Target, a plasmid stabilization system protein from the Microgenomates group (possibly one domain of it): MSEIDEPIYHVFFTKTSHKQYQKLDKLTQKKVDKAILRLQESPNQPNTERLVGHPEAGYRYRIGNYRMLFDIYPDNEIYILHIWPRGKDYKK

Starting antibody Fv, heavy chain (HC) and light chain (LC): VH: EVQLQQSGPELVKPGASVKISCKASGYTFTNYIMHWVKQSHGKSLEWVGYTYAFTGYSGYNQKFKSKATLTLDNSSRTAYMELRSLTSEDSAVYYCVREIHVEPGINLYYWGQGTTLTVSS VL: DIKMTQSPSSMYASLGERVTITCKASQGIDNYLSWFQQKPGKSPKTLIYRASNLMDGVPSRFSGSGSGQDYSLTISSLEYEDMGIYYCLQKFGGRPTFGAGTKLELK

Here is the predicted structure of the unmutated complex.
Amino acid sequence: MSEIDEPIYHVFFTKTSHKQYQKLDKLTQKKVDKAILRLQESPNQPNTERLVGHPEAGYRYRIGNYRMLFDIYPDNEIYILHIWPRGKDYKK
Amino acid sequence: EVQLQQSGPELVKPGASVKISCKASGYTFTNYIMHWVKQSHGKSLEWVGYTYAFTGYSGYNQKFKSKATLTLDNSSRTAYMELRSLTSEDSAVYYCVREIHVEPGINLYYWGQGTTLTVSS
Amino acid sequence: DIKMTQSPSSMYASLGERVTITCKASQGIDNYLSWFQQKPGKSPKTLIYRASNLMDGVPSRFSGSGSGQDYSLTISSLEYEDMGIYYCLQKFGGRPTFGAGTKLELK
Repeated sequence: MSEIDEPIYHVFFTKTSHKQYQKLDKLTQKKVDKAILRLQESPNQPNTERLVGHPEAGYRYRIGNYRMLFDIYPDNEIYILHIWPRGKDYKK
Repeated sequence: EVQLQQSGPELVKPGASVKISCKASGYTFTNYIMHWVKQSHGKSLEWVGYTYAFTGYSGYNQKFKSKATLTLDNSSRTAYMELRSLTSEDSAVYYCVREIHVEPGINLYYWGQGTTLTVSS
Repeated sequence: DIKMTQSPSSMYASLGERVTITCKASQGIDNYLSWFQQKPGKSPKTLIYRASNLMDGVPSRFSGSGSGQDYSLTISSLEYEDMGIYYCLQKFGGRPTFGAGTKLELK
């Protein structure tokens, strides 16, 4: 369905996050899809946490046992950089 | 090899609509953003907008939002640009173009051969 | 939208000459600028990405420099195959916008 013309925020996946998305099971992919729809309205969501001083990304979105890392760019663009299991950041 | 094959030239009358196609091959269609660019006889280049097969959404240059509709068909790996209410000012060569990688900024690298649109009374 | 002012609009140069083309943005664009070349009857070809990164397969005589609002494309030693029109493109804030182009012709 292509009736929705333009969201408020435009969400993109990098090569890395595309690959990570493709490795997720279908249920988790559907949860990510819902998160993308919410981010398209605003990055300021209950599940969003700003990451200060992290080299990997400026923001983190909680999706169950996963974390979706993203940055916000001018003109309302959001780049999904990683989709990692909970706790991955700490171990690396 | 990445290839973008555009539909052939169009000669149309003012007020009509036209739908230009861009068939992609040589890459995973859902992983990349497809852009559309207008080149006028003054050699000026203008970004029209994009389609993104992964999300199914399009984004537009505000100048073209009332003129163009950008869509795609994942099964045929084809992007479309429909231009409506045509005037002589819409006469141009239109390109589909893919970024080399999806990343912040823009790096238009893989260009279609162009589609010439002539709007003539 | 960010306006790109490209200079010169056209120029003649001799083989072996050092050629410089400039683009000035109406605000800072944090090096989110590309350069491309278009030969007559052909699609554009990207030479430089992110102000200074040379694309694979582009000869090393091409280089890009600049920051903030001011950017340059340099051809260190002009070759016959370098004739064509050169454009800059920014994508930092607002919609992507192009410079008006620089037509480079053999003297």

The site centers on a target strand running from H10 to F13, with helical H18 and Y21 on one side and the strand residues Y73, E77 and Y79 on the other. HC loops make most of the starting contacts, and LC K91 adds a salt bridge to target E77. Residues marked HC or LC are the antibody's, numbered sequentially along each chain. Every structure and every effect on binding here is computed, not measured. Each round mutates the working design, the best one so far.

Round 1 combines HC Y52M and G59V in CDR-H2 with HC P104N in CDR-H3. HC Y52 lies against target F12 and hydrogen-bonds to H18 and the F13 backbone. HC G59 grazes target E6 and H10, and HC P104 rests on target Y73 and Y79. Predicted affinity drops sharply, and no reliable complex emerges. Methionine lacks the tyrosine's ring and hydroxyl, a plausible cost, though any of the three mutations could be responsible.

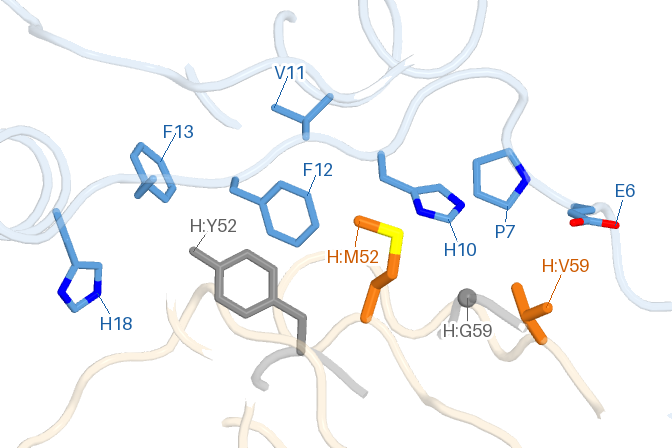
HC Y52M and G59V near target H10, F12, F13 and H18, with old side chains gray, new ones orange and target residues blue. The close-ups each come from a single predicted structure, whose polar contacts are dashed; the text counts only contacts that most of the models share.

Round 2 pairs HC F54D in CDR-H2 with HC G105L in CDR-H3. HC F54 nestles among target F13, H18 and Y21, while HC G105 only brushes target Y79. The pair badly impairs modelled binding, leaving the antibody without a settled position. Burying a carboxylate among aromatic rings is probably costly, and the leucine may also crowd its loop.

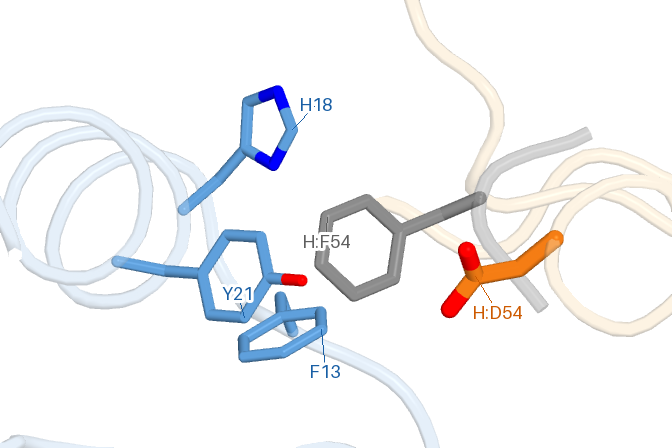
HC F54D beside target F13, H18 and Y21.

Round 3 makes LC K91E, reversing the charge of the CDR-L3 lysine that pairs with target E77. Relative to the working design, it is predicted to strongly disfavor complex formation. No dependable structure results, but the likely cause is simple: attraction to an acidic residue becomes repulsion.

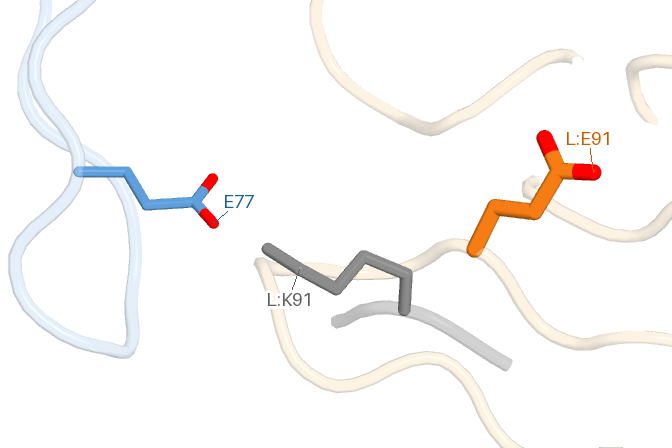
LC K91E opposite target E77.

Round 4 changes CDR-H1 with HC T30S, N31S and I33L. HC T30 skims target H18, HC N31 leans on it, and HC I33 contacts target F12. This variant is expected to be a much weaker binder, and its placement is uncertain. The mutations are conservative, so the loop may depend on exact side-chain length and branching, though their effects cannot be separated.

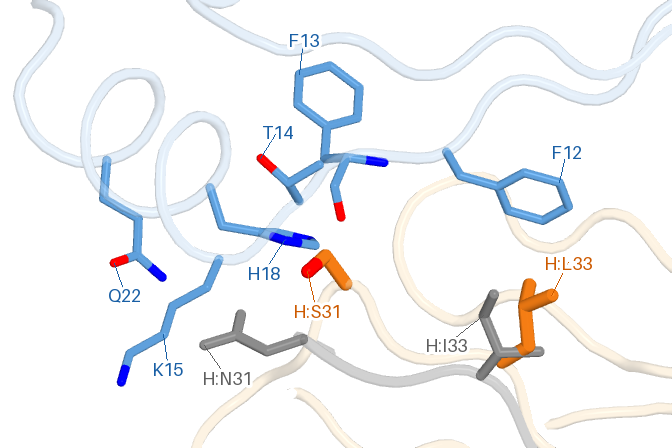
HC N31S and I33L near target F12 and H18, with the variant laid onto the earlier design's pose.

Round 5 tests HC V102W in CDR-H3, where the valine sits against target F13. The result is a far weaker predicted hit than the working design, with no trustworthy binding mode. Tryptophan is hydrophobic too, but probably too bulky for this space.

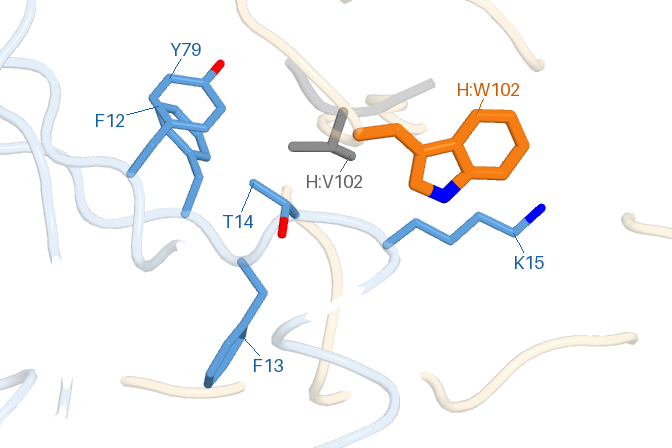
HC V102W near target F12, F13 and Y79.

Round 6 introduces HC Y52R and LC K91R. The tyrosine engages target F12, F13 and H18, and the lysine pairs with target E77. Computed affinity falls steeply, and the complex is poorly defined. The LC keeps its positive charge, so suspicion falls more on replacing an aromatic ring with a charged chain beside target F12, but neither mutation is tested alone.

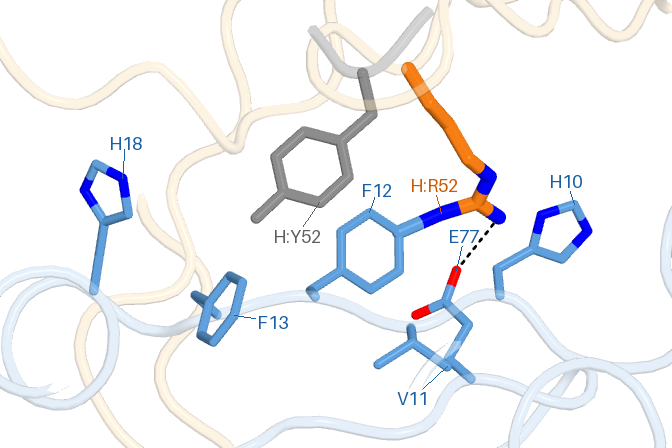
HC Y52R near target H10, F12, F13 and H18.

Round 7 makes LC G93N in CDR-L3, at a glycine in passing contact with target P74. It improves predicted binding and enters the working design. The asparagine itself only grazes target D75, but the neighboring LC G94 backbone now hydrogen-bonds to that residue, and HC N31 gains a hydrogen bond to the target F13 backbone. The benefit seems indirect, perhaps because replacing a flexible glycine steadies the loop.

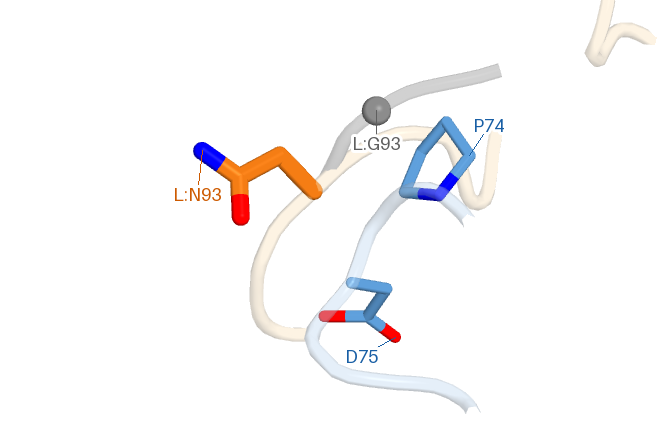
LC G93N beside target P74 and D75.

Round 8 tries HC N107F in CDR-H3, where the asparagine lies at the fringe of target E77 and Y79. In the model, this strongly disfavors complex formation, and no convincing arrangement remains. A large nonpolar ring may fit poorly next to the acidic residue, or may distort the loop.

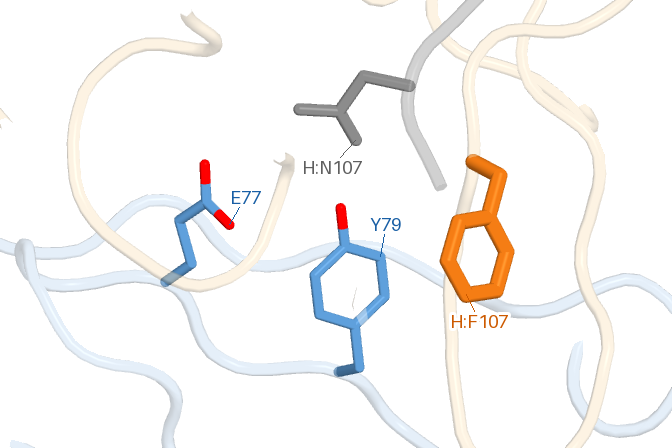
HC N107F near target E77 and Y79.

Round 9 combines HC F29H in CDR-H1 with HC Y52N. HC F29 makes no lasting contact with the target. HC Y52 now lies against target H10 and F12 and hydrogen-bonds to the V11 backbone. The variant is predicted to be by far the weaker binder. HC N52 keeps the hydrogen bond but loses the ring contacts. The antibody shifts, and the bonds from HC Y50 to target H10 and from LC G94 to target D75 disappear. A hydrogen bond alone may not replace the tyrosine, although HC F29H could contribute.

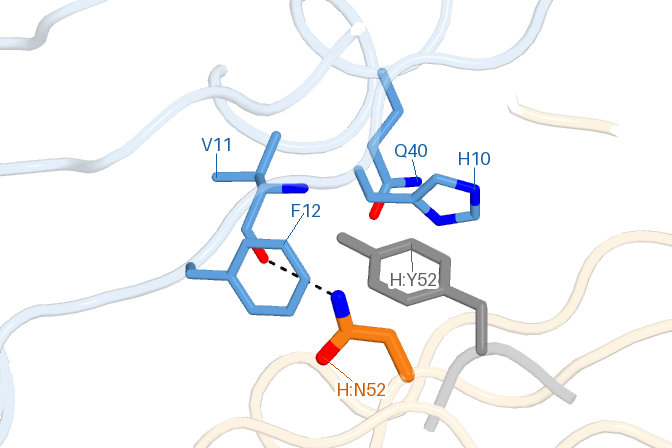
HC Y52N near target H10, V11 and F12.

Round 10 makes HC F29S alone, again replacing the phenylalanine that has no stable target contact. This is a stronger predicted hit and becomes the working design. The serine just reaches target H18. Farther away, HC E103 gains contact with target T14 and a hydrogen bond to the K15 backbone, while LC K91 loses its salt bridge to target E77. Removing the ring may let the loops reseat, but the serine's own contact does not explain the gain.

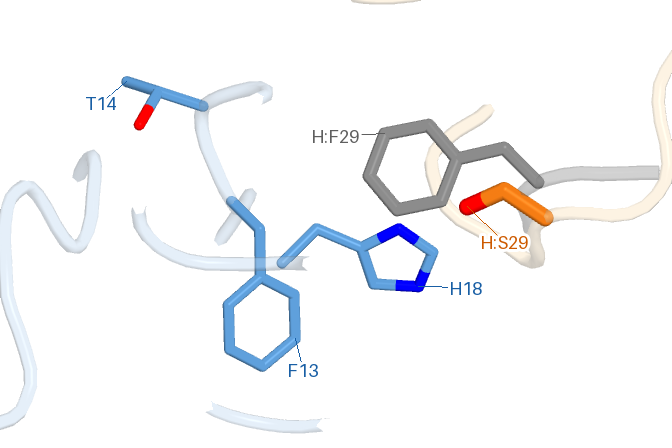
HC F29S near target F13, T14 and H18.

Round 11 tests HC Y57M in CDR-H2. The tyrosine touched target I4, P7, L37 and Q40 at the start, but holds no consistent contact in the working design. Predicted affinity goes down a long way. The methionine picks up target P7, so the contacts offer no clear reason for the loss.

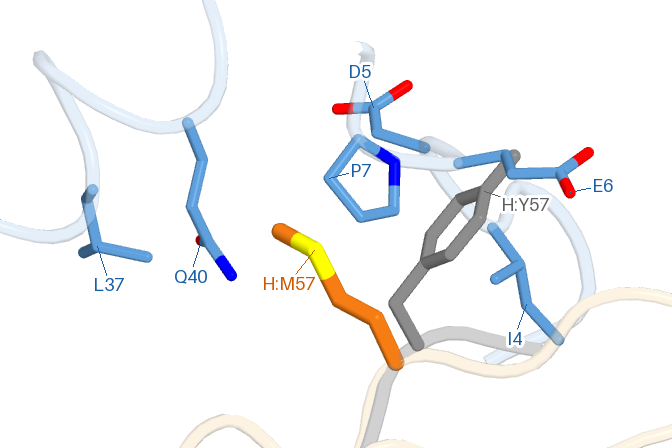
HC Y57M near target I4, P7, L37 and Q40.

Round 12 brings together HC Y57F, HC G59T and LC G94N. Neither HC residue has a regular target partner, while the backbone of LC G94 in CDR-L3 bonds to target D75. The set severely impairs computed binding. HC F57 meets target I4, P7, L37 and Q40, and HC T59 grazes target D5, E6 and H10. LC N94 keeps the backbone bond and adds target H10 and E77. However, the antibody moves, separating HC E103 from target T14 and HC Y52 from target Q40. The new contacts may come at the expense of a better overall fit.

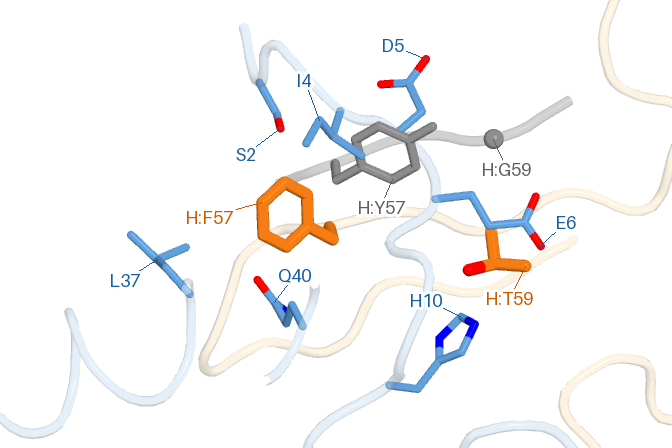
HC Y57F and G59T near target I4, E6, H10, L37 and Q40.

Round 13 makes LC Y32S in CDR-L1, removing a ring that rests on target P74. Complex formation is predicted to be heavily disfavored. The serine hydrogen-bonds to target D75, and LC R50 forms a salt bridge there. In exchange, LC K91 and G94 lose their links to target D75, and LC F92 leaves target P74. The tyrosine probably helps hold CDR-L3 against this edge of the site.

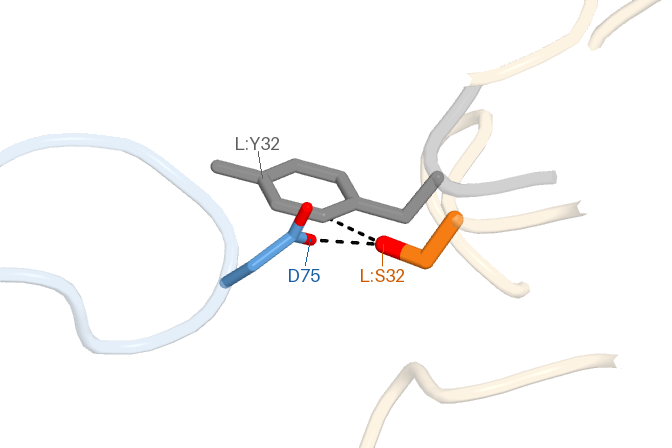
LC Y32S beside target D75, with the old binder laid onto the new pose.

Round 14 tries HC Y50W in CDR-H2, where the tyrosine both touches and hydrogen-bonds to target H10. The variant is a much weaker binder in the model. Tryptophan contacts target H10 and F12 but loses the hydrogen bond. HC F54 gains target F13 and Y21, while HC Y52 loses target H10 and Q40 and HC N31 loses target F12. The larger ring seems to disturb its neighbors.

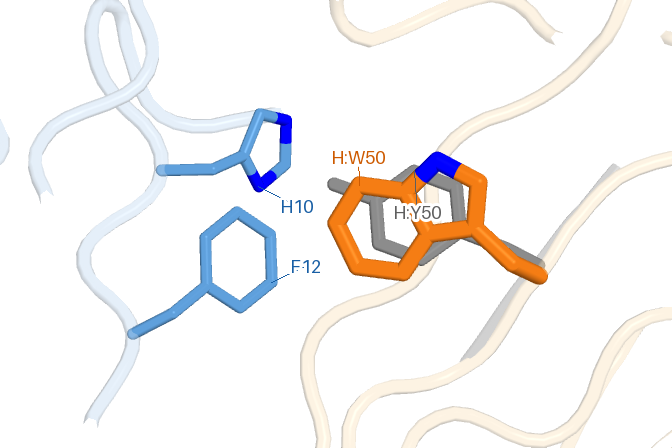
HC Y50W beside target H10 and F12, with the old binder laid onto the new pose.

Round 15 combines HC N31Q, Y50H and P104A. HC N31 touches target F12 and F13 and bonds to the F13 backbone, HC Y50 bonds to target H10, and HC P104 lies on target Y73 and Y79. This is predicted to be a far weaker hit. The glutamine loses the backbone bond, the histidine turns to target E6, and the alanine keeps the proline's partners. The antibody shifts, restoring the LC K91 salt bridge to target E77 but detaching HC E103 from target T14, K15 and Y79. The lost backbone hydrogen bonds are a likely cost.

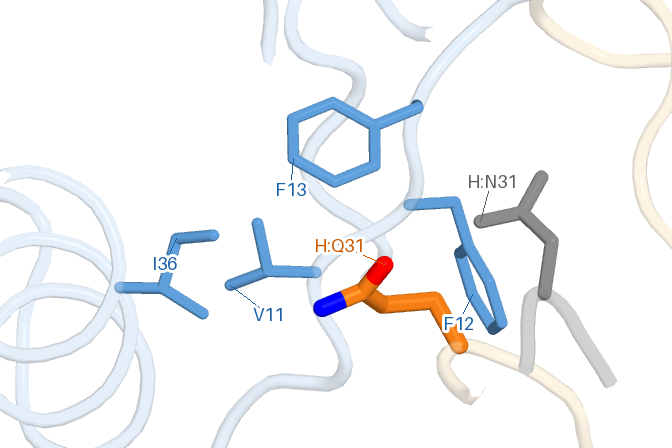
HC N31Q near target V11, F12 and F13.

Round 16 makes HC T55K and Y57K in CDR-H2, along with HC P104I. HC T55 touches target L37, HC Y57 has no fixed partner, and HC P104 contacts target Y73 and Y79. Expected affinity drops greatly. HC K55 keeps target L37, HC K57 reaches target P7 and forms a salt bridge to E41, and HC I104 adds target L81. Yet HC E103 again loses target T14, K15 and Y79. Both this round and the previous one remove the adjacent proline, which suggests that its rigidity positions the glutamate.

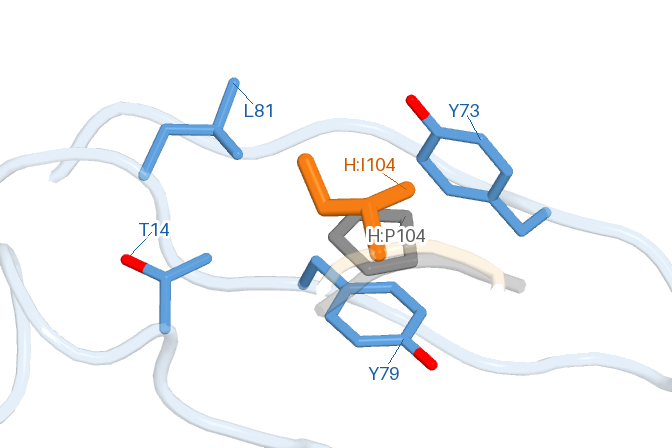
HC P104I near target T14, Y73, Y79 and L81.

Round 17 pairs HC V102P and L108K in CDR-H3. The valine now only skims target F13, T14 and K15, and the leucine has no persistent target contact. The pair improves modelled binding and is carried forward. The proline settles against target F12 and F13, while the lysine stays off the target. As the antibody shifts, HC N31 trades target F12 for H18 and a bond to the T14 backbone. HC Y50 gains target F12, and HC Y52 loses target H10 and its V11 backbone bond. A compact, rigid proline may suit this aromatic surface, though the lysine could help indirectly.

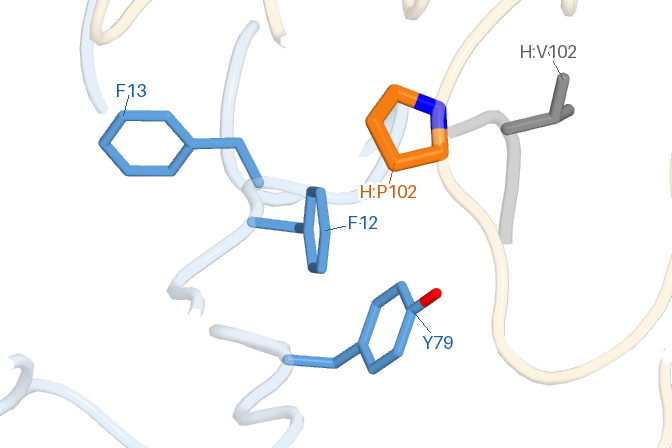
HC V102P near target F12, F13 and Y79.

Round 18 combines HC Y57M and G59N with HC I100P in CDR-H3. HC Y57 now touches target P7 and Q40, HC G59 brushes target E6 and H10, and HC I100 makes no sustained contact. The set is predicted to favor complex formation, and all three mutations are kept. The methionine lies across target I8, H10 and Q40, and the asparagine touches and hydrogen-bonds to target H10. HC Y50 gives up its own bond to that histidine, and HC K65 loses a salt bridge to target E6. HC P100 stays off the target but may shape its loop, as HC P102 gains target Y79 and HC Y52 gains target V11. Since HC Y57M fared badly alone in round 11, its effect appears to depend on its surroundings.

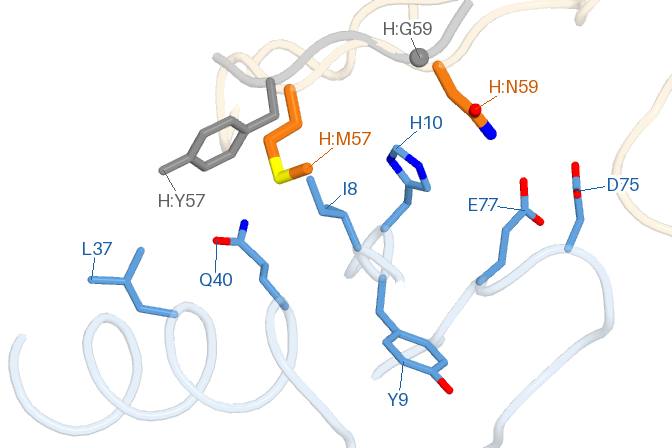
HC Y57M and G59N near target I8, H10 and Q40.

The best design overall comes from round 18 and carries HC F29S, Y57M, G59N, I100P, V102P and L108K, plus LC G93N. It is predicted to bind far better than the starting antibody, with a confidently modelled interface.

Final sequence: VH: EVQLQQSGPELVKPGASVKISCKASGYTSTNYIMHWVKQSHGKSLEWVGYTYAFTGMSNYNQKFKSKATLTLDNSSRTAYMELRSLTSEDSAVYYCVREPHPEPGINKYYWGQGTTLTVSS VL: DIKMTQSPSSMYASLGERVTITCKASQGIDNYLSWFQQKPGKSPKTLIYRASNLMDGVPSRFSGSGSGQDYSLTISSLEYEDMGIYYCLQKFNGRPTFGAGTKLELK

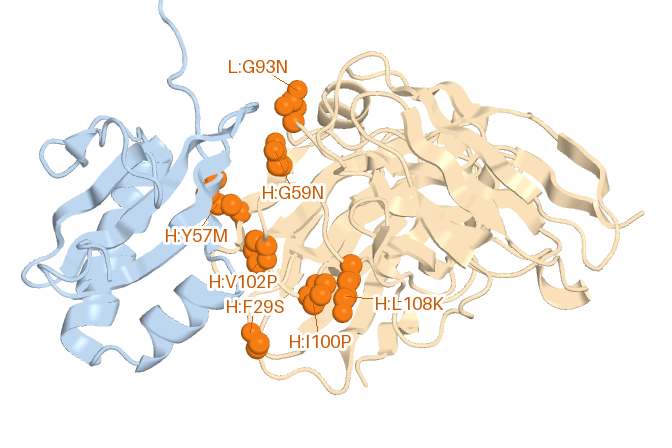
The whole final complex, with the target pale blue, the binder pale orange and side chains that differ from the start as orange spheres.

The predictions favor a binder that covers target F12 and F13 with closely fitted nonpolar side chains. HC I33, Y50, Y52 and P102 surround target F12, and HC F54 meets target F13, H18 and Y21. Hydrogen bonds to the target backbone reinforce this core, from HC Y52 to F13, from HC N31 to F13 and T14, and from HC E103 to K15 and Y79. Prolines at HC 102 and 104 suit target Y79, and the latter also covers target Y73.

At the edges, the favored design offers target H10 a polar partner in HC N59, beside the flexible HC M57. It meets acidic target E77 with a positive charge at LC 91 and keeps tyrosine at LC 32. Serine at HC 29 and asparagine at LC 93 also help, apparently by adjusting the loops.

The predictions argue against a negative charge at LC 91, a small residue at LC 32, and bulky rings at HC 102 or 107 or a larger one at HC 50. Every variant that replaces HC Y52, F54 or P104 also fares badly, though always with other mutations present. Extra contacts at the rim are a poor guide when they come with the loss of backbone hydrogen bonds at the center.